Single mutations in a minibinder against a Halanaerobium DUF302 protein

The target, a DUF302 domain-containing protein from Halanaerobium, or possibly one domain of it: MSKYGIQKSVELSYQDAVSKVKSELKEEGFGVLAEIDMKKTFKEKLDKDMNNYLILEACNPAFAFEGIGEESELGLLLPCNVIIFENDKQEIKVAAIDPEKALGMSENKKVNEIAQEIKSRLERVIESI

The starting design, a 63-residue minibinder: SNEEDLSPEERRELRRAKANYFRQRAILAATHARVGGDRDDPAYQRALDNLKDAIVAIAEILS

This is the structural model for those sequences.
Amino acid sequence: MSKYGIQKSVELSYQDAVSKVKSELKEEGFGVLAEIDMKKTFKEKLDKDMNNYLILEACNPAFAFEGIGEESELGLLLPCNVIIFENDKQEIKVAAIDPEKALGMSENKKVNEIAQEIKSRLERVIESI
Amino acid sequence: SNEEDLSPEERRELRRAKANYFRQRAILAATHARVGGDRDDPAYQRALDNLKDAIVAIAEILS
Repeated sequence: MSKYGIQKSVELSYQDAVSKVKSELKEEGFGVLAEIDMKKTFKEKLDKDMNNYLILEACNPAFAFEGIGEESELGLLLPCNVIIFENDKQEIKVAAIDPEKALGMSENKKVNEIAQEIKSRLERVIESI
Repeated sequence: SNEEDLSPEERRELRRAKANYFRQRAILAATHARVGGDRDDPAYQRALDNLKDAIVAIAEILS
């Protein structure tokens, strides 16, 4: 269990894990707005080496629209991050943000319901890999 | 986390870098929508590079 989210070790190659996460996000209604290859980024900008690490910025447009409609500043917490990375033991890990942990406790019940639904969908994504 | 090792000034710098990171995420999302989801659009690529810079800035403070 991760401090920030939902995490799982997977028995897939890094490449296969990335492909599977993208397909499962799509099945749950998330589009991928950005892919940030951290290994490439740190090599290019700092000339530093690191293991494979990909950040996917995922958004379910209906939940984003509804959430921002309830609380305009939620745009600062969206889109949701899903990561695929390789640890020092060469294990492939997949993790997604827990929007209830990221949001904290909102006084707006509708916002909390949206966060819980996004969390449930991200849990299904992680469990399917 | 290396945050525990930071001076008070470095903690303020980290807070500003985190605020900038969230700002760049918002700009990238807005740009993505404006260009119709075309991730090859030059405006999208500039916003993406700015977000990458924001991530690197946080990492440098924590290093």

The site on the target spanned strands, helices and a loop. The strands supplied hydrophobic L33 and I36 and acidic E35 and E57. The helices supplied M38, T41, F42, K45, L46 and L76, and the loop supplied P79 and N81. The binder laid two helices across this surface, the first reaching from L76 and P79 to L33, and the second running from L33 and I36 toward F42 and L46.

All structures and outcomes here came from computer prediction, and none from a binding experiment. Each variant carried one binder mutation and was compared with the reference, the best design up to that point, which at first was the starting design.

E9A removed a glutamate in the binder's first helix that had no steady contact with the target. Computed binding was essentially unchanged. The alanine made no steady contact either, as one would expect for a position away from the interface, and the mutation was not kept.

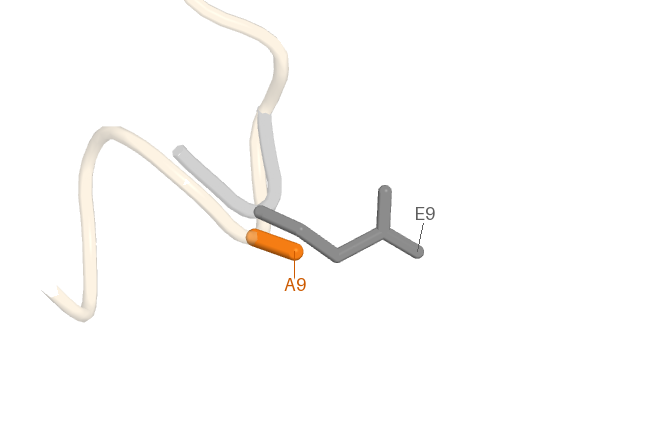
E9A, with no target residue near enough to draw; in the close-ups the old side chain is gray, the new one orange and target residues blue. These views use one predicted model apiece and draw its polar contacts as dashes; the text follows the consensus of the predictions, so the two can differ.

K52L replaced a lysine in the second helix that lay against target T41 and K45. The mutation was predicted to impair binding and was dropped. The binder could no longer be placed with confidence, so there were no new contacts to interpret. Lysine has a long, flexible hydrocarbon stem with a charged tip that can stay in water, and a shorter, branched leucine may have suited this partly polar spot less well.

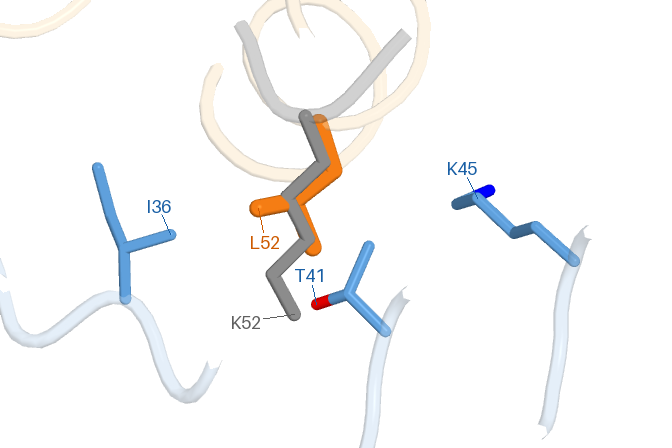
K52L beside target I36, T41 and K45.

R39N changed the arginine in the loop between the binder's helices, which formed a salt bridge with target E35. Computed binding went down sharply, and R39 stayed. The model gave no reliable arrangement for the complex. Asparagine has neither the charge nor the reach of arginine, so the salt bridge was probably an important anchor.

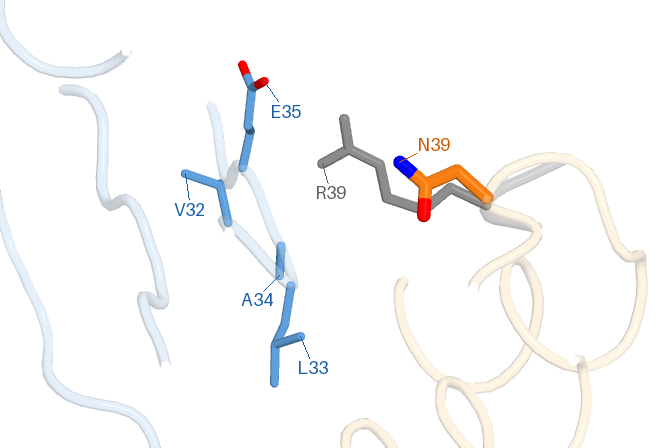
R39N near target V32, L33, A34 and E35.

E60K reversed the charge of a residue near the end of the second helix, where glutamate rested on target L46. The predicted effect was neutral, and the reference stood. Lysine rested on L46 too, which suggests that the contact used the hydrocarbon part of the side chain and had little preference between the two charges.

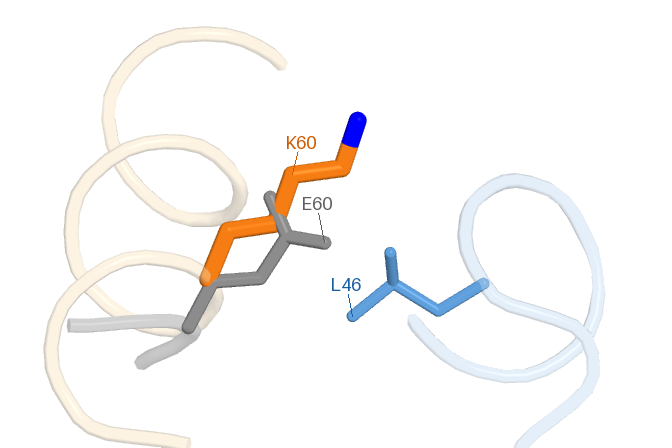
E60K next to target L46.

D53R was also a charge reversal in the second helix, at an aspartate that formed a salt bridge with target K45. Here the predicted effect was negative, and the variant was discarded. Its position on the target was uncertain, but a plausible cause is that a long, positive side chain now faced the lysine in place of a compact, negative one.

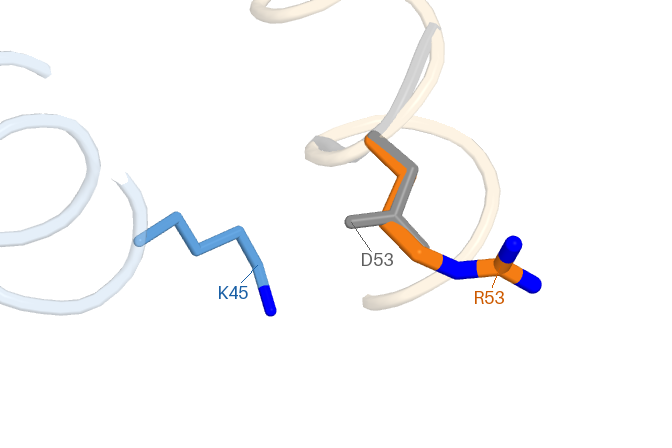
D53R next to target K45.

Y44V replaced the tyrosine early in the second helix that hydrogen-bonded to the backbone of target L33. Computed binding went down, and the mutation was not adopted. No dependable model of the complex emerged. Valine lacks both the ring and the hydroxyl, so this variant alone could not say which mattered.

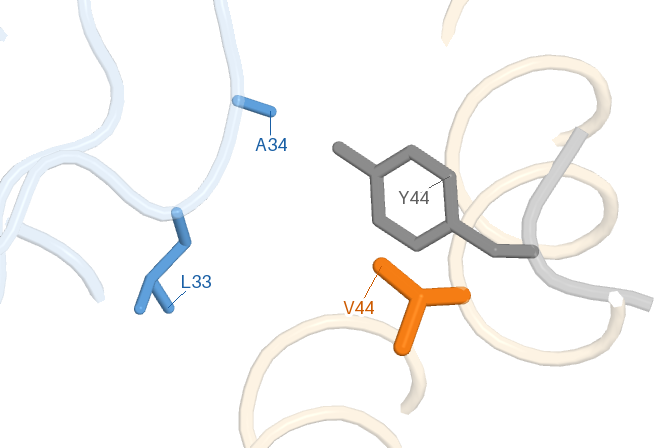
Y44V beside target L33 and A34.

Y44F kept the ring and removed only the hydroxyl that had reached the L33 backbone. This too was predicted to impair binding, and tyrosine remained. Again the binder had no well-defined placement. Taken together, the two variants point to the hydrogen bond as the feature that mattered, since the ring could not stand in for it.

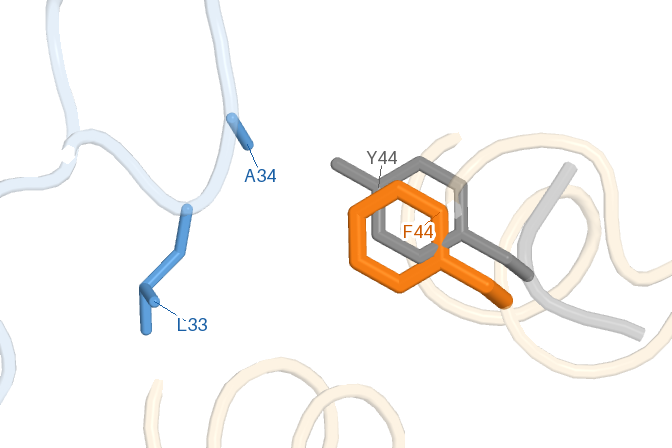
Y44F beside target L33 and A34.

A59L enlarged an alanine in the second helix that sat against target F42. The predicted effect was negative, so the reference was unchanged. The docking became too uncertain to read. Leucine is usually a good partner for an aromatic ring, but where a methyl group already touches that ring, extra bulk may push the helix away.

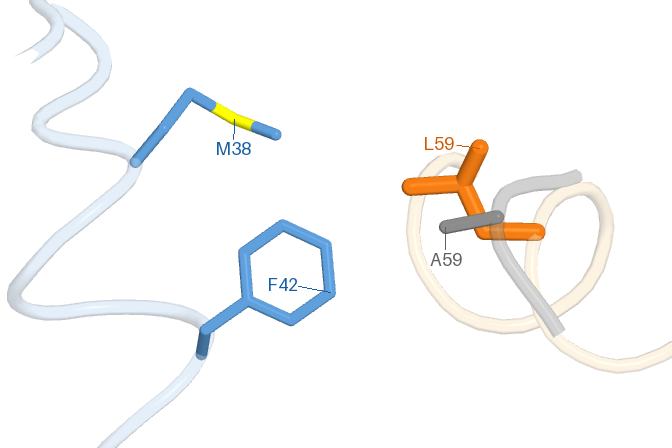
A59L near target M38 and F42.

R25D replaced a well-connected residue of the first helix. The arginine formed a salt bridge with target E57, hydrogen-bonded to N81 and the P79 backbone, and lay against P79. Computed binding stayed about level, and the mutation was not carried forward. The aspartate lost those interactions and put its negative charge close to E57, so the contacts do not explain the result. Perhaps the arginine's polar bonds had done little more than repay the cost of taking it out of water.

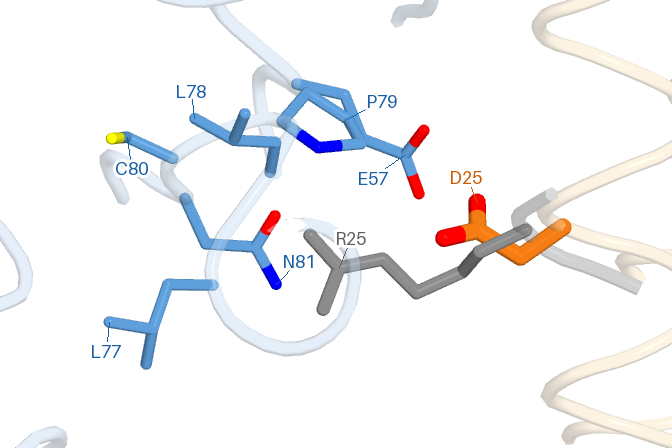
R25D among target E57, L77, L78, P79, C80 and N81.

R25F put an aromatic ring in place of the same arginine, with its bonds to E57, P79 and N81. The mutation was predicted to improve binding, and this variant became the reference. The phenylalanine nestled against target L33, E57, L78 and P79. Elsewhere, binder Y21 gained a hydrogen bond to E57, L51 came against E57, and R39 gained a hydrogen bond to the V32 backbone. The pocket is lined largely by leucine and proline, which probably suited a nonpolar ring better than either charged residue, while E57 found another polar partner.

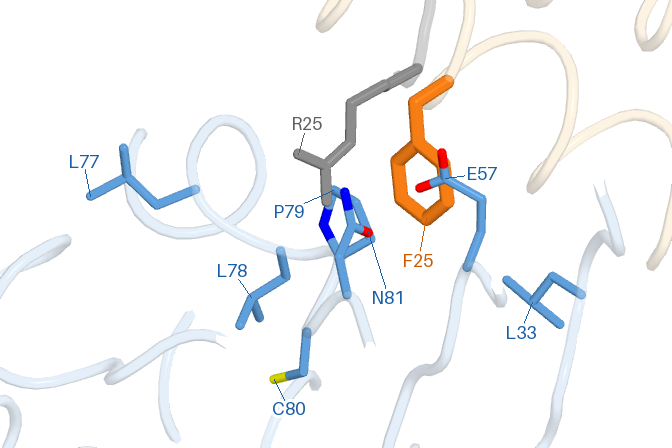
R25F among target L33, E57, L77, L78, P79, C80 and N81.

E60Q, made with F25 in place, turned the glutamate on target L46 into its neutral amide. Computed binding went up, and the new reference was R25F/E60Q. Glutamine kept the L46 contact, and farther back along the helix, binder L48 and K52 both settled onto target I36. An uncharged side chain may be easier to hold beside a leucine than glutamate or lysine, although lysine had been tried in a different background and the local contact did not visibly change.

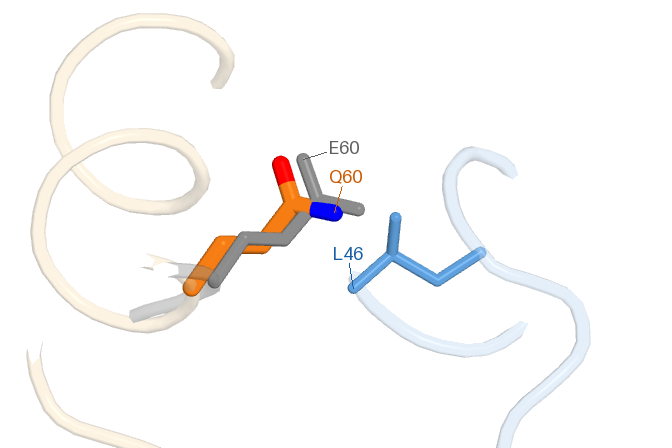
E60Q next to target L46.

D53E added one methylene to the aspartate, which in this reference both lay against target K45 and formed a salt bridge with it. The predicted effect was negative, and D53 was retained. Glutamate preserved both interactions with K45, but binder L48 and K52 lost their hold on I36. Charge alone was apparently not enough, and the longer side chain may have shifted how the helix sat.

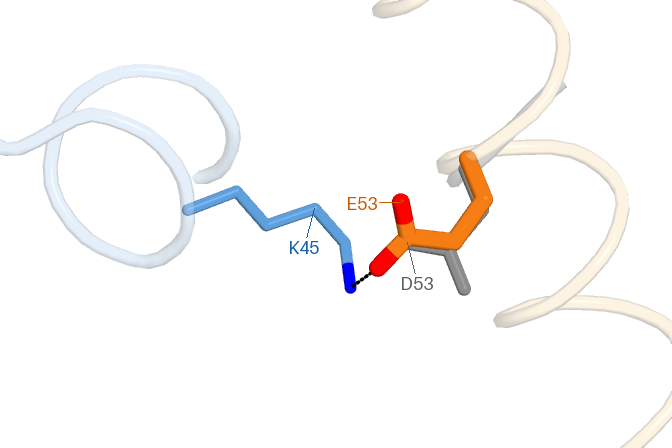
D53E next to target K45.

D53Y exchanged that aspartate, the partner of K45, for a large neutral ring. Computed binding fell steeply, and the variant was set aside. The tyrosine only grazed K45, the salt bridge was gone, and L48 and K52 again left I36. Along with the arginine and glutamate variants, this suggests that the position needed both a negative charge and a short side chain.

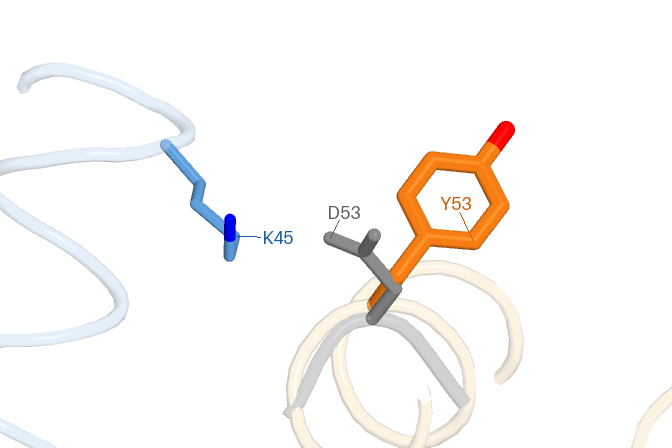
D53Y next to target K45.

I55H changed an isoleucine in the binder's second helix that touched target I36, M38 and the target's own I55. It was predicted to improve binding, making R25F/I55H/E60Q the reference. Histidine gave up the I36 contact, kept those with target M38 and I55, and added a hydrogen bond to E57. Binder L28 also met target L33, while Y21 stopped packing against E57 but kept its hydrogen bond. The position lies where a hydrophobic patch meets a carboxylate, and a ring that can both pack and donate a hydrogen bond probably served the two surfaces at once.

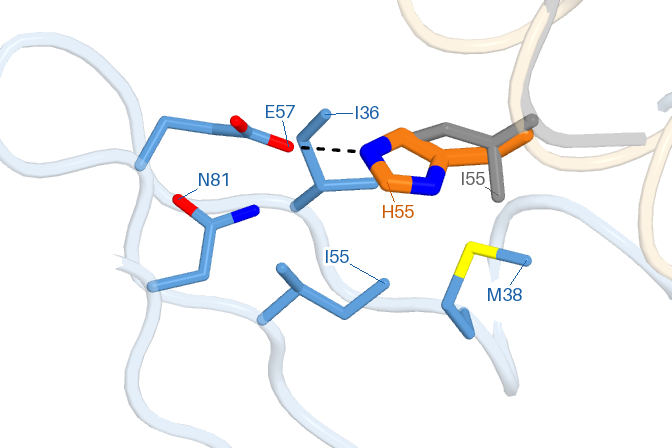
Binder I55H among target I36, M38, I55, E57 and N81.

T31I altered a threonine in the first helix with no lasting target contact. The mutation left computed binding about where it was and was not kept. Isoleucine did not engage the target either, and although Y21 packed against E57 again, that brought no evident benefit. The added hydrophobic surface seemingly had nothing on the target to cover.

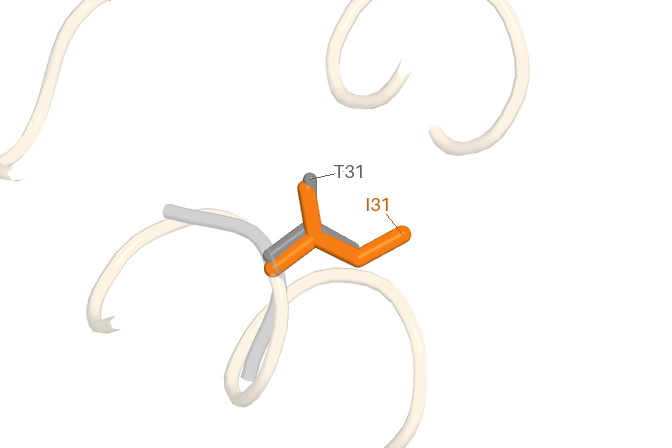
T31I, with no target residue near enough to draw.

A59V made a smaller addition than leucine had to the alanine facing target F42. Computed binding went down, and alanine stayed. Valine still touched F42, and Y21 regained its packing on E57, so lost contacts do not account for the drop. Both larger residues had fared worse than alanine, which is consistent with a tight space, and valine's branched side chain is also less favorable in a helix.

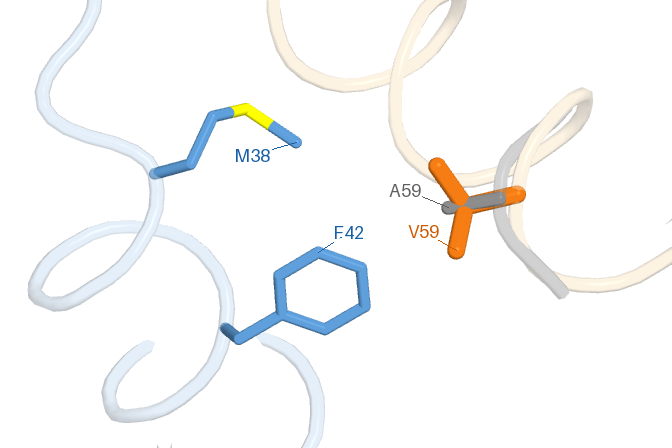
A59V near target M38 and F42.

F25R restored the original arginine in place of the ring that lay on target L33, E57, L78 and P79, now with H55 and Q60 present. The predicted effect was strongly negative, and F25 was kept. Arginine touched P79 and hydrogen-bonded to its backbone but did not recover the salt bridge with E57. Binder V56 picked up a contact with K45, whereas Y21 lost its hydrogen bond to E57, L28 left L33 and L48 left I36. The ring therefore seemed to help seat both helices, and the later mutations did not make it dispensable.

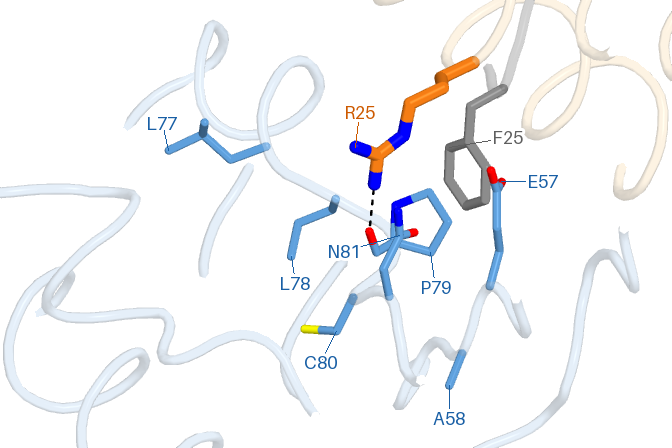
F25R among target E57, A58, L77, L78, P79, C80 and N81.

D49W replaced the other aspartate of the second helix that formed a salt bridge with target K45. This was predicted to impair binding greatly, and the reference held. Tryptophan lay against K45 but could not pair with its charge. As at position 53, an aromatic ring appeared to be a poor substitute for a small acid beside this lysine.

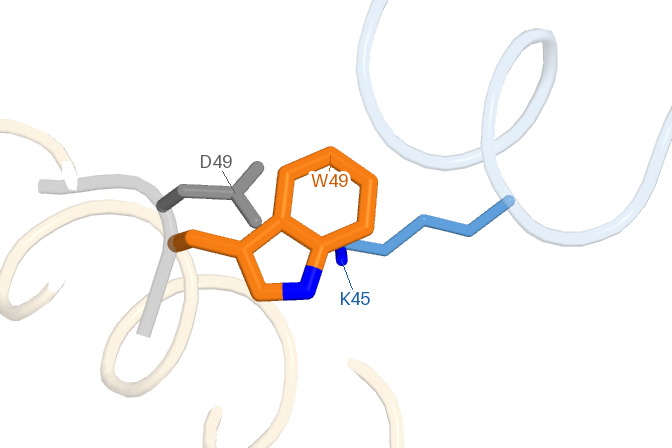
D49W next to target K45.

The best design overall was R25F/I55H/E60Q, with a confidently modelled interface and computed binding far better than that of the starting design.

Its sequence: SNEEDLSPEERRELRRAKANYFRQFAILAATHARVGGDRDDPAYQRALDNLKDAHVAIAQILS

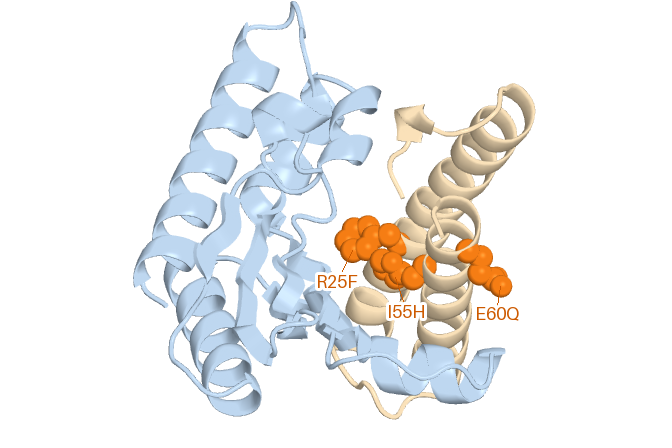
The final complex, with the target in pale blue, the binder in pale orange and the side chains that differ from the start as orange spheres.

For this target, the predictions favored a hydrophobic center surrounded by precisely fitted polar groups. Binder position 25 did best with phenylalanine in the pocket formed by target L33, L78 and P79, while neighboring E57 took hydrogen bonds from binder Y21 and H55. Position 55 favored histidine, able to pack as well as bond, and position 60 favored neutral glutamine beside L46. Binder F22, L28, H32, L48, L51 and V56 covered more of the hydrophobic surface, though they were never varied.

Around that center, the predictions favored arginine at 39 for target E35, the tyrosine hydroxyl at 44 for the L33 backbone, aspartates at 49 and 53 for K45, lysine at 52 by T41 and I36, and a small alanine at 59 against F42. They argued against added bulk at 59, a longer or positive side chain at 53, a return to arginine at 25, and trading the polar anchors for hydrophobic residues. The mutations at 9 and 31, which had no steady target contact, made little computed difference.